# Side-chain replacements in a nanobody against aldoketomutase

The target is a bacterial aldoketomutase.

Target sequence: MSMKAKRLLHTRLRISNLEESIKFFTQVLGMNVVRQTKSPRGSVLTFLRIAGSEEEIELCYYPESGKVDVPPDLIHLAFEVDNLEQFGIHSSKLGYPFSDGPTITSSGTKFAFIDGPDGYEIELIERKENDSI

Starting nanobody, numbered sequentially rather than by an antibody scheme: QVQLQESGGGLVQAGGSLRLSCAASGQTDSLSAMGWFRQAPGKEREFVALIWLEVSYPYYADSVQGRFTISRDNAETTVYLQMNSLKPEDTAVYYCAALEFGYDAIEENFKYWGQGTQVTVSS

Folding the sequences together gives this model.
Amino acid sequence: MSMKAKRLLHTRLRISNLEESIKFFTQVLGMNVVRQTKSPRGSVLTFLRIAGSEEEIELCYYPESGKVDVPPDLIHLAFEVDNLEQFGIHSSKLGYPFSDGPTITSSGTKFAFIDGPDGYEIELIERKENDSI
Amino acid sequence: QVQLQESGGGLVQAGGSLRLSCAASGQTDSLSAMGWFRQAPGKEREFVALIWLEVSYPYYADSVQGRFTISRDNAETTVYLQMNSLKPEDTAVYYCAALEFGYDAIEENFKYWGQGTQVTVSS
């Protein structure tokens, strides 16, 4: 038996505007707010999840740590979508057009990026459909 | 300790509207969300709507989306459920419920419950 982590539980994102970030993750990416907690310093932490997935995004509004401005190419989060083209129409209507892509790999996987609030980059991936037998 | 008091139930014809209120008192600063569940005769209690109090962010069950609106009054920790386009299937006892910080918003984690108010929708 080797020692290893069991699962990734959440990713904390410090954000500049809690309402704007909740709106993005719920309306564009289809996540739901599942709970709120208070940090030791008293700020409210908001946790979001996609139905059927255990990983969470934790939104943290804490302006005392300075301005939030995520530089390009520092980090991104990847989300699977059923149809990249239709997702791009959906996200563009909400003010989040593709910032890069769409791109098709040699294996047939399609991907694109959108820029979320504060510069958090989001990768959207349509994987090739697997036959279920 | 938190106490919840519902009001606003009654009898209404299909297509009509009702507005439910839930006033919270006591240690309300411990609450992360307030919401509504309902139980029709012979059925399991089901989620209707909740609002995340700090951010005034609402969430709805699919069966009421677009017809019901949950809102709050910041000054008194009162939550409202505006129910429009009511159907006979909406007939139930409606319960106000409240969730503390630190808990997932699932029915078994709601610690505080009102006594319920009857909503009856006639055809």
């Amino acid at each position: 038996m080797s020692m290893k982590a069991k699962r990734l539980l959440h990713t904390r994102l410090r954000i500049s505007n809690l309402e704007e970030s909740i709106k993005f993750f719920t309306q564009v990416l289809g996540m739901n707010v599942v709970r709120q907690t208070k940090s030791p310093r008293g700020s409210v932490l908001t946790f979001l999840r996609i139905a059927g997935s255990e990983e969470e995004i934790e939104l943290c509004y804490y302006p005392e740590s300075g301005k939030v401005d995520v530089p390009p190419d520092l980090i991104h989060l990847a989300f699977e979508v059923d149809n990249l083209e239709q997702f791009g129409i959906h996200s563009s209507k909400l003010g989040y057009p593709f910032s890069d892509g769409p791109t098709i790999t040699s294996s047939g996987t399609k991907f694109a990026f959108i820029d979320g609030p504060d510069g958090y980059e989001i990768e959207l991936i349509e994987r090739k459909e697997n036959d279920s037998i | 300790q938190v106490q919840l008091q519902e009001s606003g139930g009654g009898l209404v014809q299909a297509g009509g509207s009702l507005r439910l209120s839930c006033a919270a008192s006591g240690q309300t600063d411990s609450l992360s969300a307030m919401g509504w569940f309902r139980q029709a005769p012979g059925k399991e209690r089901e989620f209707v709507a909740l609002i995340w109090l700090e951010v005034s962010y609402p969430y709805y069950a699919d069966s009421v989306q677009g017809r019901f609106t949950i809102s709050r009054d910041n000054a008194e920790t009162t939550v409202y459920l505006q129910m429009n386009s009511l159907k006979p299937e909406d007939t139930a006892v409606y319960y106000c419920a409240a969730l503390e910080f630190g808990y997932d918003a699932i029915e078994e984690n709601f610690k505080y419950w009102g006594q319920g108010t009857q909503v009856t929708v006639s055809s």

The structures, and every verdict on whether a replacement strengthens, weakens or maintains binding, are computed rather than measured.

## Mutant 1: Position 102

The first mutant has serine in place of Gly102, a CDR3 residue whose backbone hydrogen-bonds to the backbone of target Gln36. Predicted binding is about the same, so the starting nanobody remains the working design. Serine keeps the bond, which needs no particular side chain.

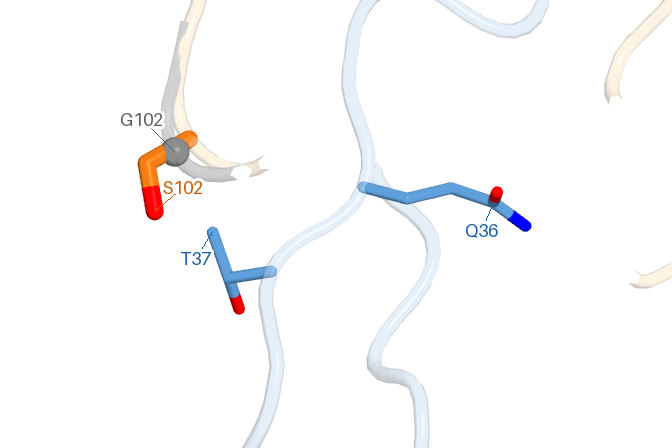
Serine (orange) in place of Gly102 (gray), with target Gln36 and Thr37 in blue. The close-ups each come from a single predicted structure, whose polar contacts are dashed; the description keeps to bonds found in a majority of the models.

## Mutant 2: Position 57

Tyr57 in CDR2 lies against target Ile22, Thr26 and Val33 and hydrogen-bonds to Thr26. With glycine in its place, the modelled interaction gets weaker, and tyrosine is retained. Glycine makes no lasting contact, so the likely cost is the loss of a side chain that covers this part of a target helix.

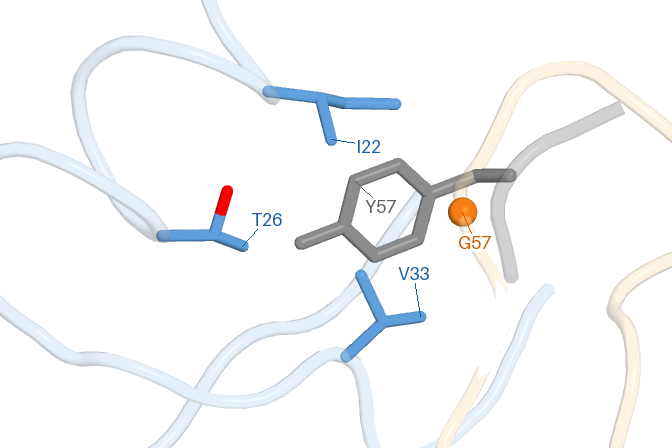
Glycine in place of Tyr57, near target Ile22, Thr26 and Val33.

## Mutant 3: Position 55

Methionine goes in place of Val55, a CDR2 residue touching target Leu18 and Ile22. The mutant comes out level in the prediction, and valine stays. Methionine touches target Ile22 and Val33, apparently trading one hydrophobic contact for another of similar worth.

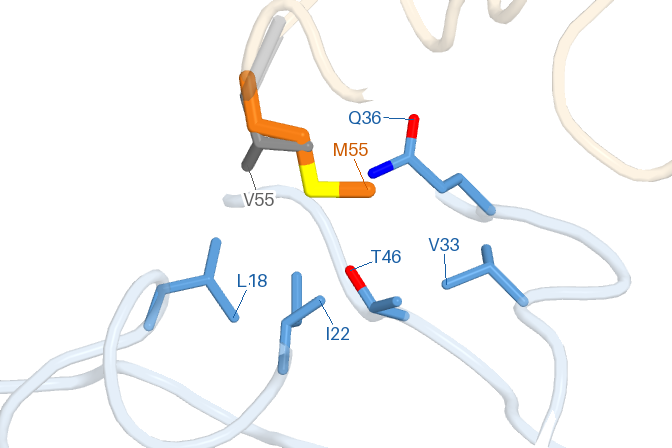
Methionine in place of Val55, near target Leu18, Ile22 and Val33.

## Mutant 4: Positions 54 and 55

This mutant has aspartate in place of Glu54, which rests on target Val44, and threonine in place of Val55, which meets target Leu18 and Ile22. It comes out behind in the prediction, and neither replacement is kept.

Both new residues keep the same partners, so the contacts do not explain the result. A shorter acid or a new hydroxyl may suit these nonpolar surroundings poorly.

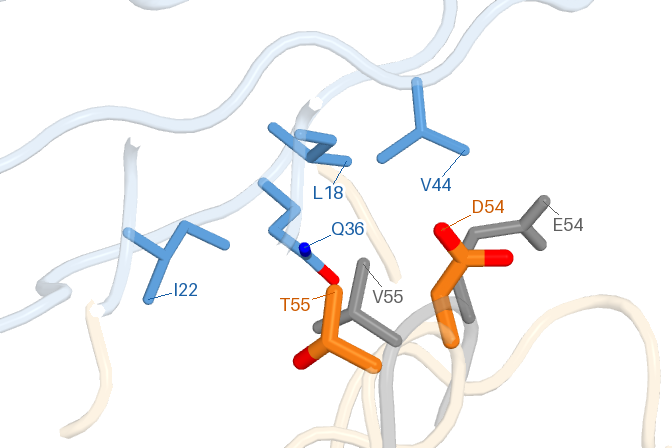
Aspartate in place of Glu54 and threonine in place of Val55, with target Leu18, Ile22 and Val44.

## Mutant 5: Position 54

Next comes tyrosine in place of Glu54, the CDR2 neighbor of target Val44. Predicted binding is stronger, and Tyr54 enters the working design. Tyrosine keeps the Val44 contact and also reaches target Leu18. An uncharged ring probably suits these two hydrophobic side chains better than a carboxylate, which is costly to shield from water.

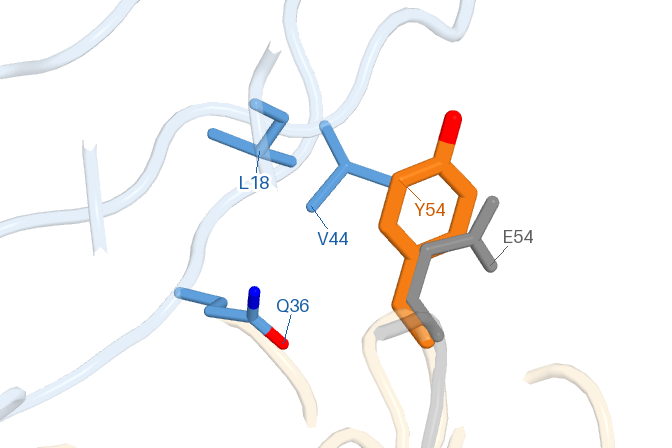
Tyrosine in place of Glu54, with target Leu18, Gln36 and Val44.

## Mutant 6: Position 105

Ala105 in CDR3 shares a backbone hydrogen bond with target Val34. Valine in its place leaves the modelled interaction essentially unchanged and is not adopted. The bond survives and the larger side chain touches Val34, but this extra contact seems to add little.

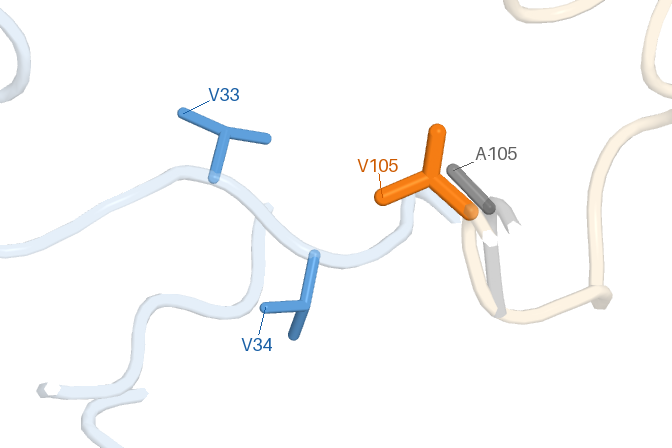
Valine in place of Ala105, beside target Val33 and Val34.

## Mutant 7: Positions 54 and 101

Glutamate returns in place of Tyr54, which contacts target Leu18 and Val44. Isoleucine also goes in place of Phe101, a CDR3 residue spanning target Gln36, Thr37, Lys38 and Val44. Predicted binding is far weaker, and the working design stands.

Glu54 touches target Gln36 and Val44 but misses Leu18, while Ile101 reaches only Thr37. The first replacement undoes an earlier gain, and the second probably adds to the loss because a compact, branched chain covers less surface than a ring.

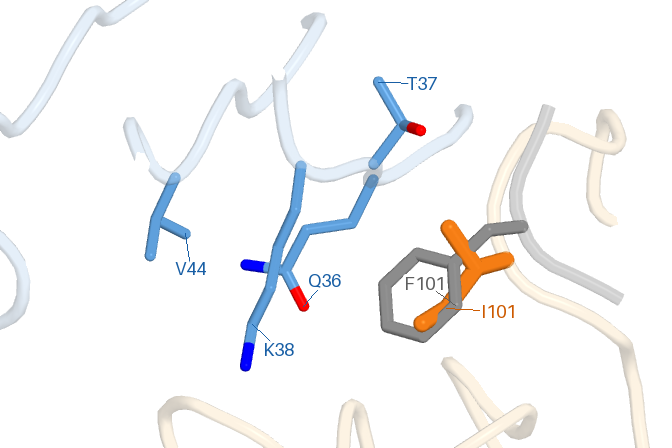
Isoleucine in place of Phe101, with target Gln36, Thr37, Lys38 and Val44.

## Mutant 8: Positions 32 and 57

Here lysine stands in place of Ser32, a CDR1 residue that just grazes target Gln36. Asparagine stands in place of Tyr57, which lies on target Ile22 and Thr26 and hydrogen-bonds to the latter. The mutant falls far behind in the prediction and is dropped.

It cannot be placed reliably on the target, so its contacts are unknown. Crowding by the long, charged lysine, loss of the ring at 57, or both could be responsible.

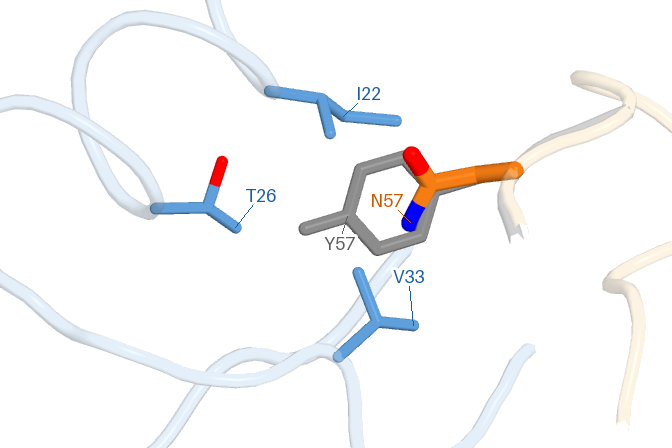
Asparagine in place of Tyr57, with the mutant overlaid on the working design's pose near target Ile22, Thr26 and Val33.

## Mutant 9: Position 52

Trp52 in CDR2 lies along a target strand, touching Val33, Val34, Arg35 and Gln36. With phenylalanine in its place, predicted binding is weaker, so tryptophan stays.

Phenylalanine touches the same residues, but the nanobody's Tyr54 loses contact with target Leu18. The larger indole may both fill this site better and help position the rest of the loop.

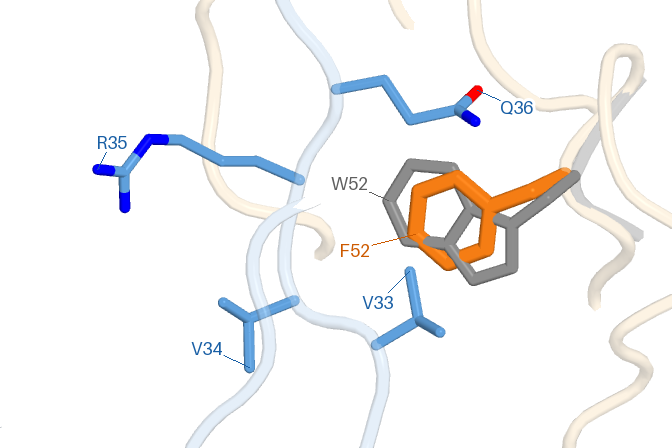
Phenylalanine in place of Trp52, along target Val33 to Gln36.

## Mutant 10: Positions 101 and 105

This mutant carries tyrosine in place of Phe101, which covers target Gln36 to Lys38 and Val44, and phenylalanine in place of Ala105, the backbone partner of target Val34. The prediction shows no real difference, and neither is carried forward.

Tyr101 loses target Val44 but holds its other contacts. Phe105 keeps the backbone bond and leans on Val34. Each replacement may be neutral, or small effects may cancel.

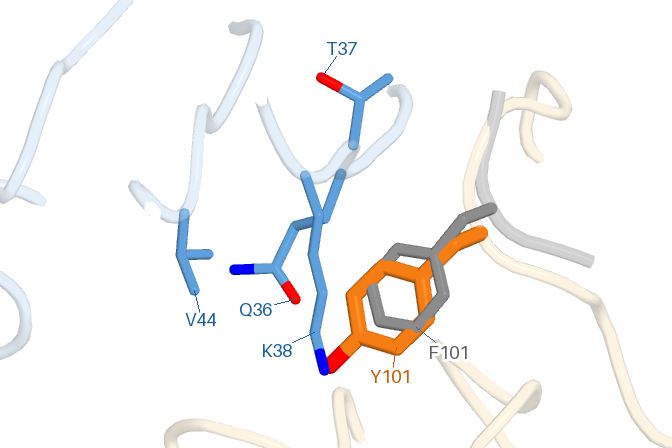
Tyrosine in place of Phe101, with target Gln36, Thr37, Lys38 and Val44.

## Mutant 11: Position 101

Tryptophan now goes in place of Phe101, over target Gln36, Thr37, Lys38 and Val44. The modelled interaction gets stronger, and Trp101 joins the working design.

Its partners are the same, so they alone do not account for the gain. The broader indole plausibly covers them more fully, whereas the smaller isoleucine of mutant 7 leaves most of them untouched.

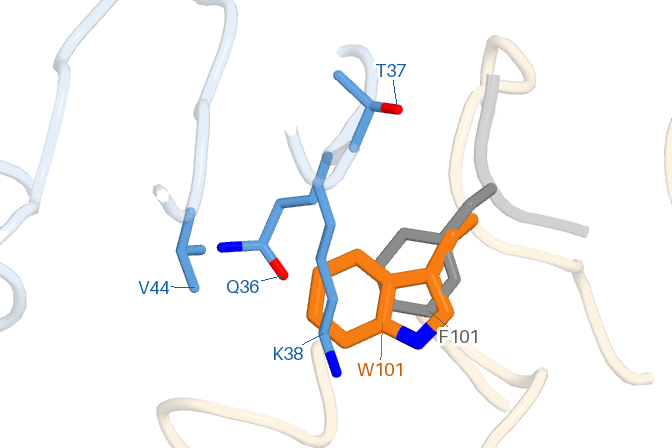
Tryptophan in place of Phe101, with target Gln36, Thr37, Lys38 and Val44.

## Mutant 12: Position 105

Valine in place of Ala105, whose backbone bonds to target Val34, is tried again, now alongside Trp101. Predicted binding holds steady, and alanine stays. Valine again keeps the bond and touches Val34, and the nanobody's Tyr57 picks up target Lys23. Neither added contact appears to matter much.

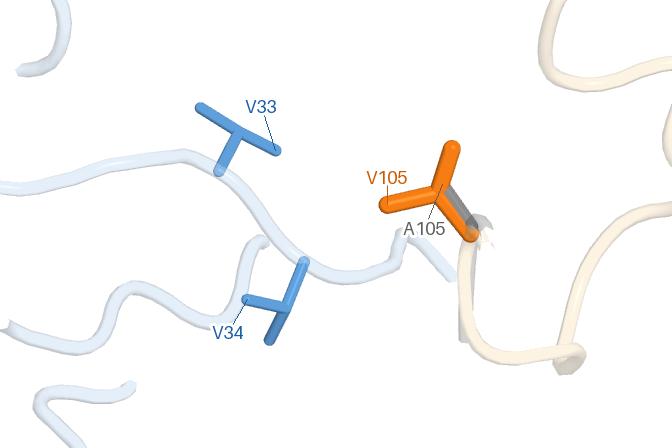
Valine in place of Ala105, next to target Val33 and Val34.

## Mutant 13: Position 109

Glutamine goes in place of Asn109, a CDR3 residue with no persistent target contact. The mutant ties with the working design in the prediction and is set aside. Glutamine does not engage the target either, which probably explains why the longer amide makes no difference.

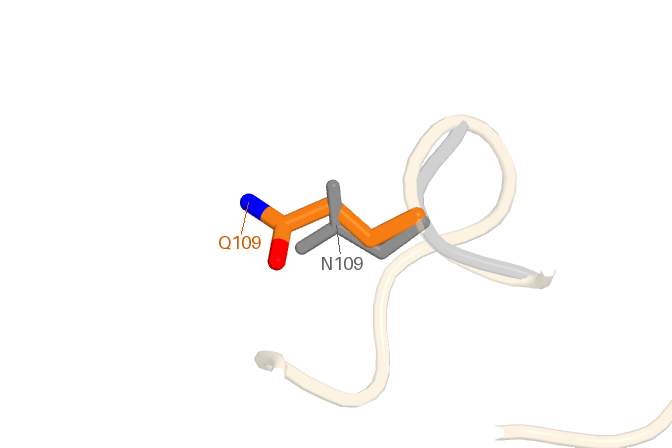
Glutamine in place of Asn109, with no target residue near enough to show.

## Mutant 14: Positions 57 and 104

Histidine goes in place of Tyr57, which touches target Ile22 and Thr26 and hydrogen-bonds to Thr26. In CDR3, tyrosine goes in place of Asp104, which forms salt bridges with target Arg35 and Arg49. The mutant comes out ahead in the prediction, and both replacements pass into the working design.

His57 stays against both helix residues without the hydrogen bond. Tyr104 gives up the salt bridges, lies against target Val34, Arg35 and Glu56, and hydrogen-bonds to Glu56. Surface salt bridges compete with water and often contribute little, so broader packing may outweigh them. Since neither replacement is tested alone, the gain belongs to the pair.

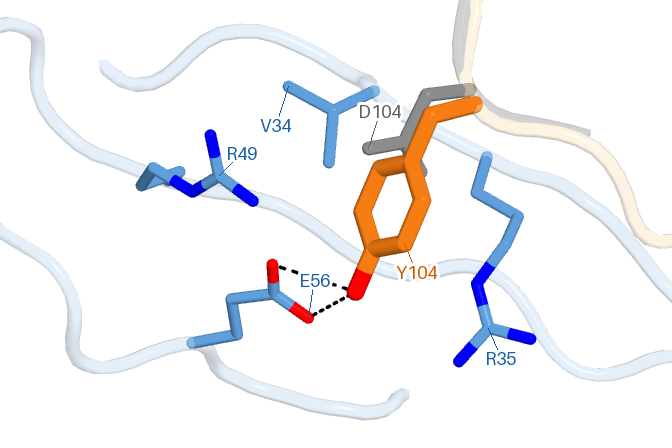
Tyrosine in place of Asp104, with target Val34, Arg35, Arg49 and Glu56.

## Mutant 15: Position 54

This mutant has threonine in place of Tyr54, which rests on target Leu18 and Val44. The modelled interaction is about as strong as before, and tyrosine remains.

Threonine instead touches and hydrogen-bonds to target Gln36, while the nanobody's Val55 loses target Ile22. The polar contact may make up for the lost packing, suggesting that position 54 does not require a ring.

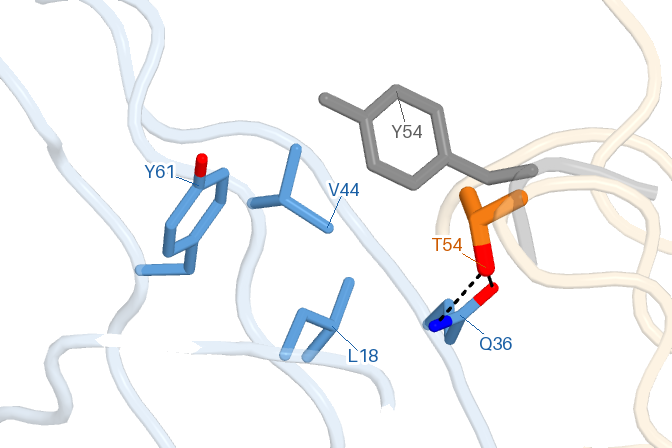
Threonine in place of Tyr54, with target Leu18, Gln36, Val44 and Tyr61.

## Mutant 16: Position 32

The nanobody's Ser32 only brushes target Gln36. With threonine in its place, predicted binding hardly moves, and serine is kept. Threonine forms a hydrogen bond to Gln36, perhaps worth no more than the bonds to water that it displaces.

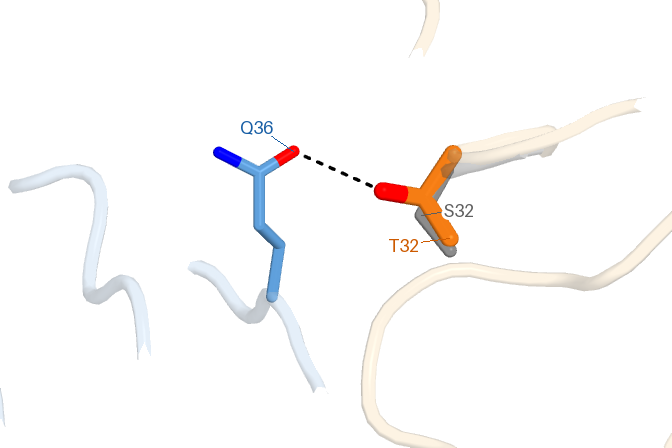
Threonine in place of Ser32, beside target Gln36.

## Mutant 17: Positions 32 and 54

Leucine goes in place of Ser32, at the edge of target Gln36, and valine in place of Tyr54, which meets target Leu18 and Val44. The modelled interaction gets much weaker, and both replacements are discarded.

No trustworthy arrangement of the complex emerges, so any explanation is tentative. Position 54 tolerates threonine, which is similar to valine in size, so crowding by leucine is a possibility. Valine, however, cannot make threonine's hydrogen bond and may share the blame.

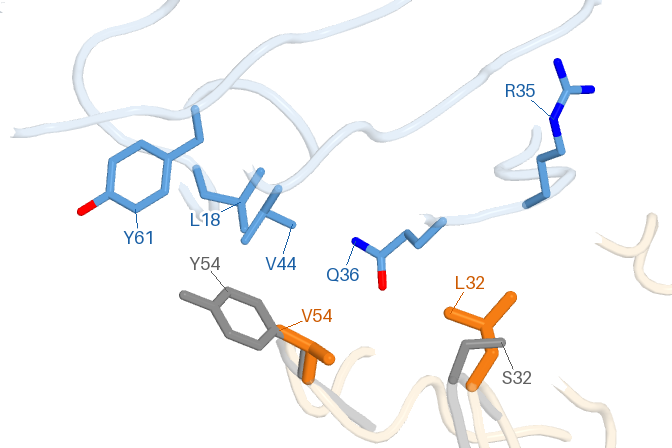
Leucine in place of Ser32 and valine in place of Tyr54, with target Leu18, Arg35, Gln36 and Val44.

## The final design

The best design overall is mutant 14, which carries Tyr54, His57, Trp101 and Tyr104. Its predicted binding is far stronger than that of the starting nanobody, and its interface is modelled with confidence.

Final sequence: QVQLQESGGGLVQAGGSLRLSCAASGQTDSLSAMGWFRQAPGKEREFVALIWLYVSHPYYADSVQGRFTISRDNAETTVYLQMNSLKPEDTAVYYCAALEWGYYAIEENFKYWGQGTQVTVSS

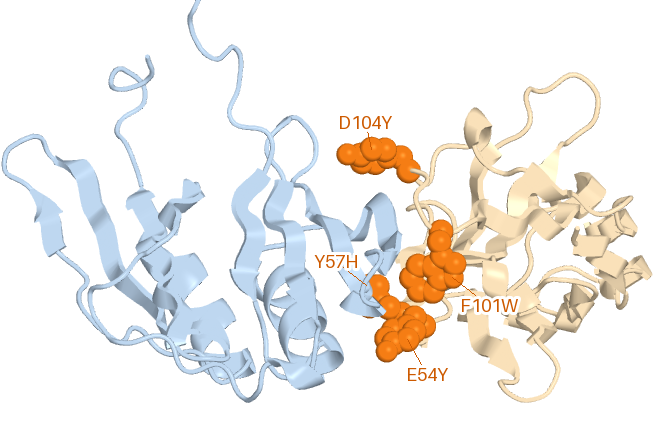
The final complex, with the target pale blue, the nanobody pale orange and the side chains that differ from the start as orange spheres.

## What this target wants from a binder

The predictions favor broad aromatic side chains along the target strand from Val33 to Lys38. Tryptophan does better than phenylalanine at both nanobody positions 52 and 101. Tyr104 is favored together with His57, despite the loss of salt bridges. Positions 102 and 105 hold the same strand through backbone hydrogen bonds, and glycine and alanine suffice there.

Toward target Leu18, Ile22, Thr26 and Val44, the predictions favor uncharged CDR2 side chains: tyrosine or threonine at 54, valine or methionine at 55, and a ring at 57. The nanobody's Tyr59 touches target Asn32 but is never varied.

They argue against glycine at 57 and an acid at 54. Isoleucine at 101, threonine at 55, asparagine at 57, valine at 54, and lysine or leucine at 32 also deserve caution, although each appears only in a double mutant. At position 32, a small serine or threonine is the safer choice.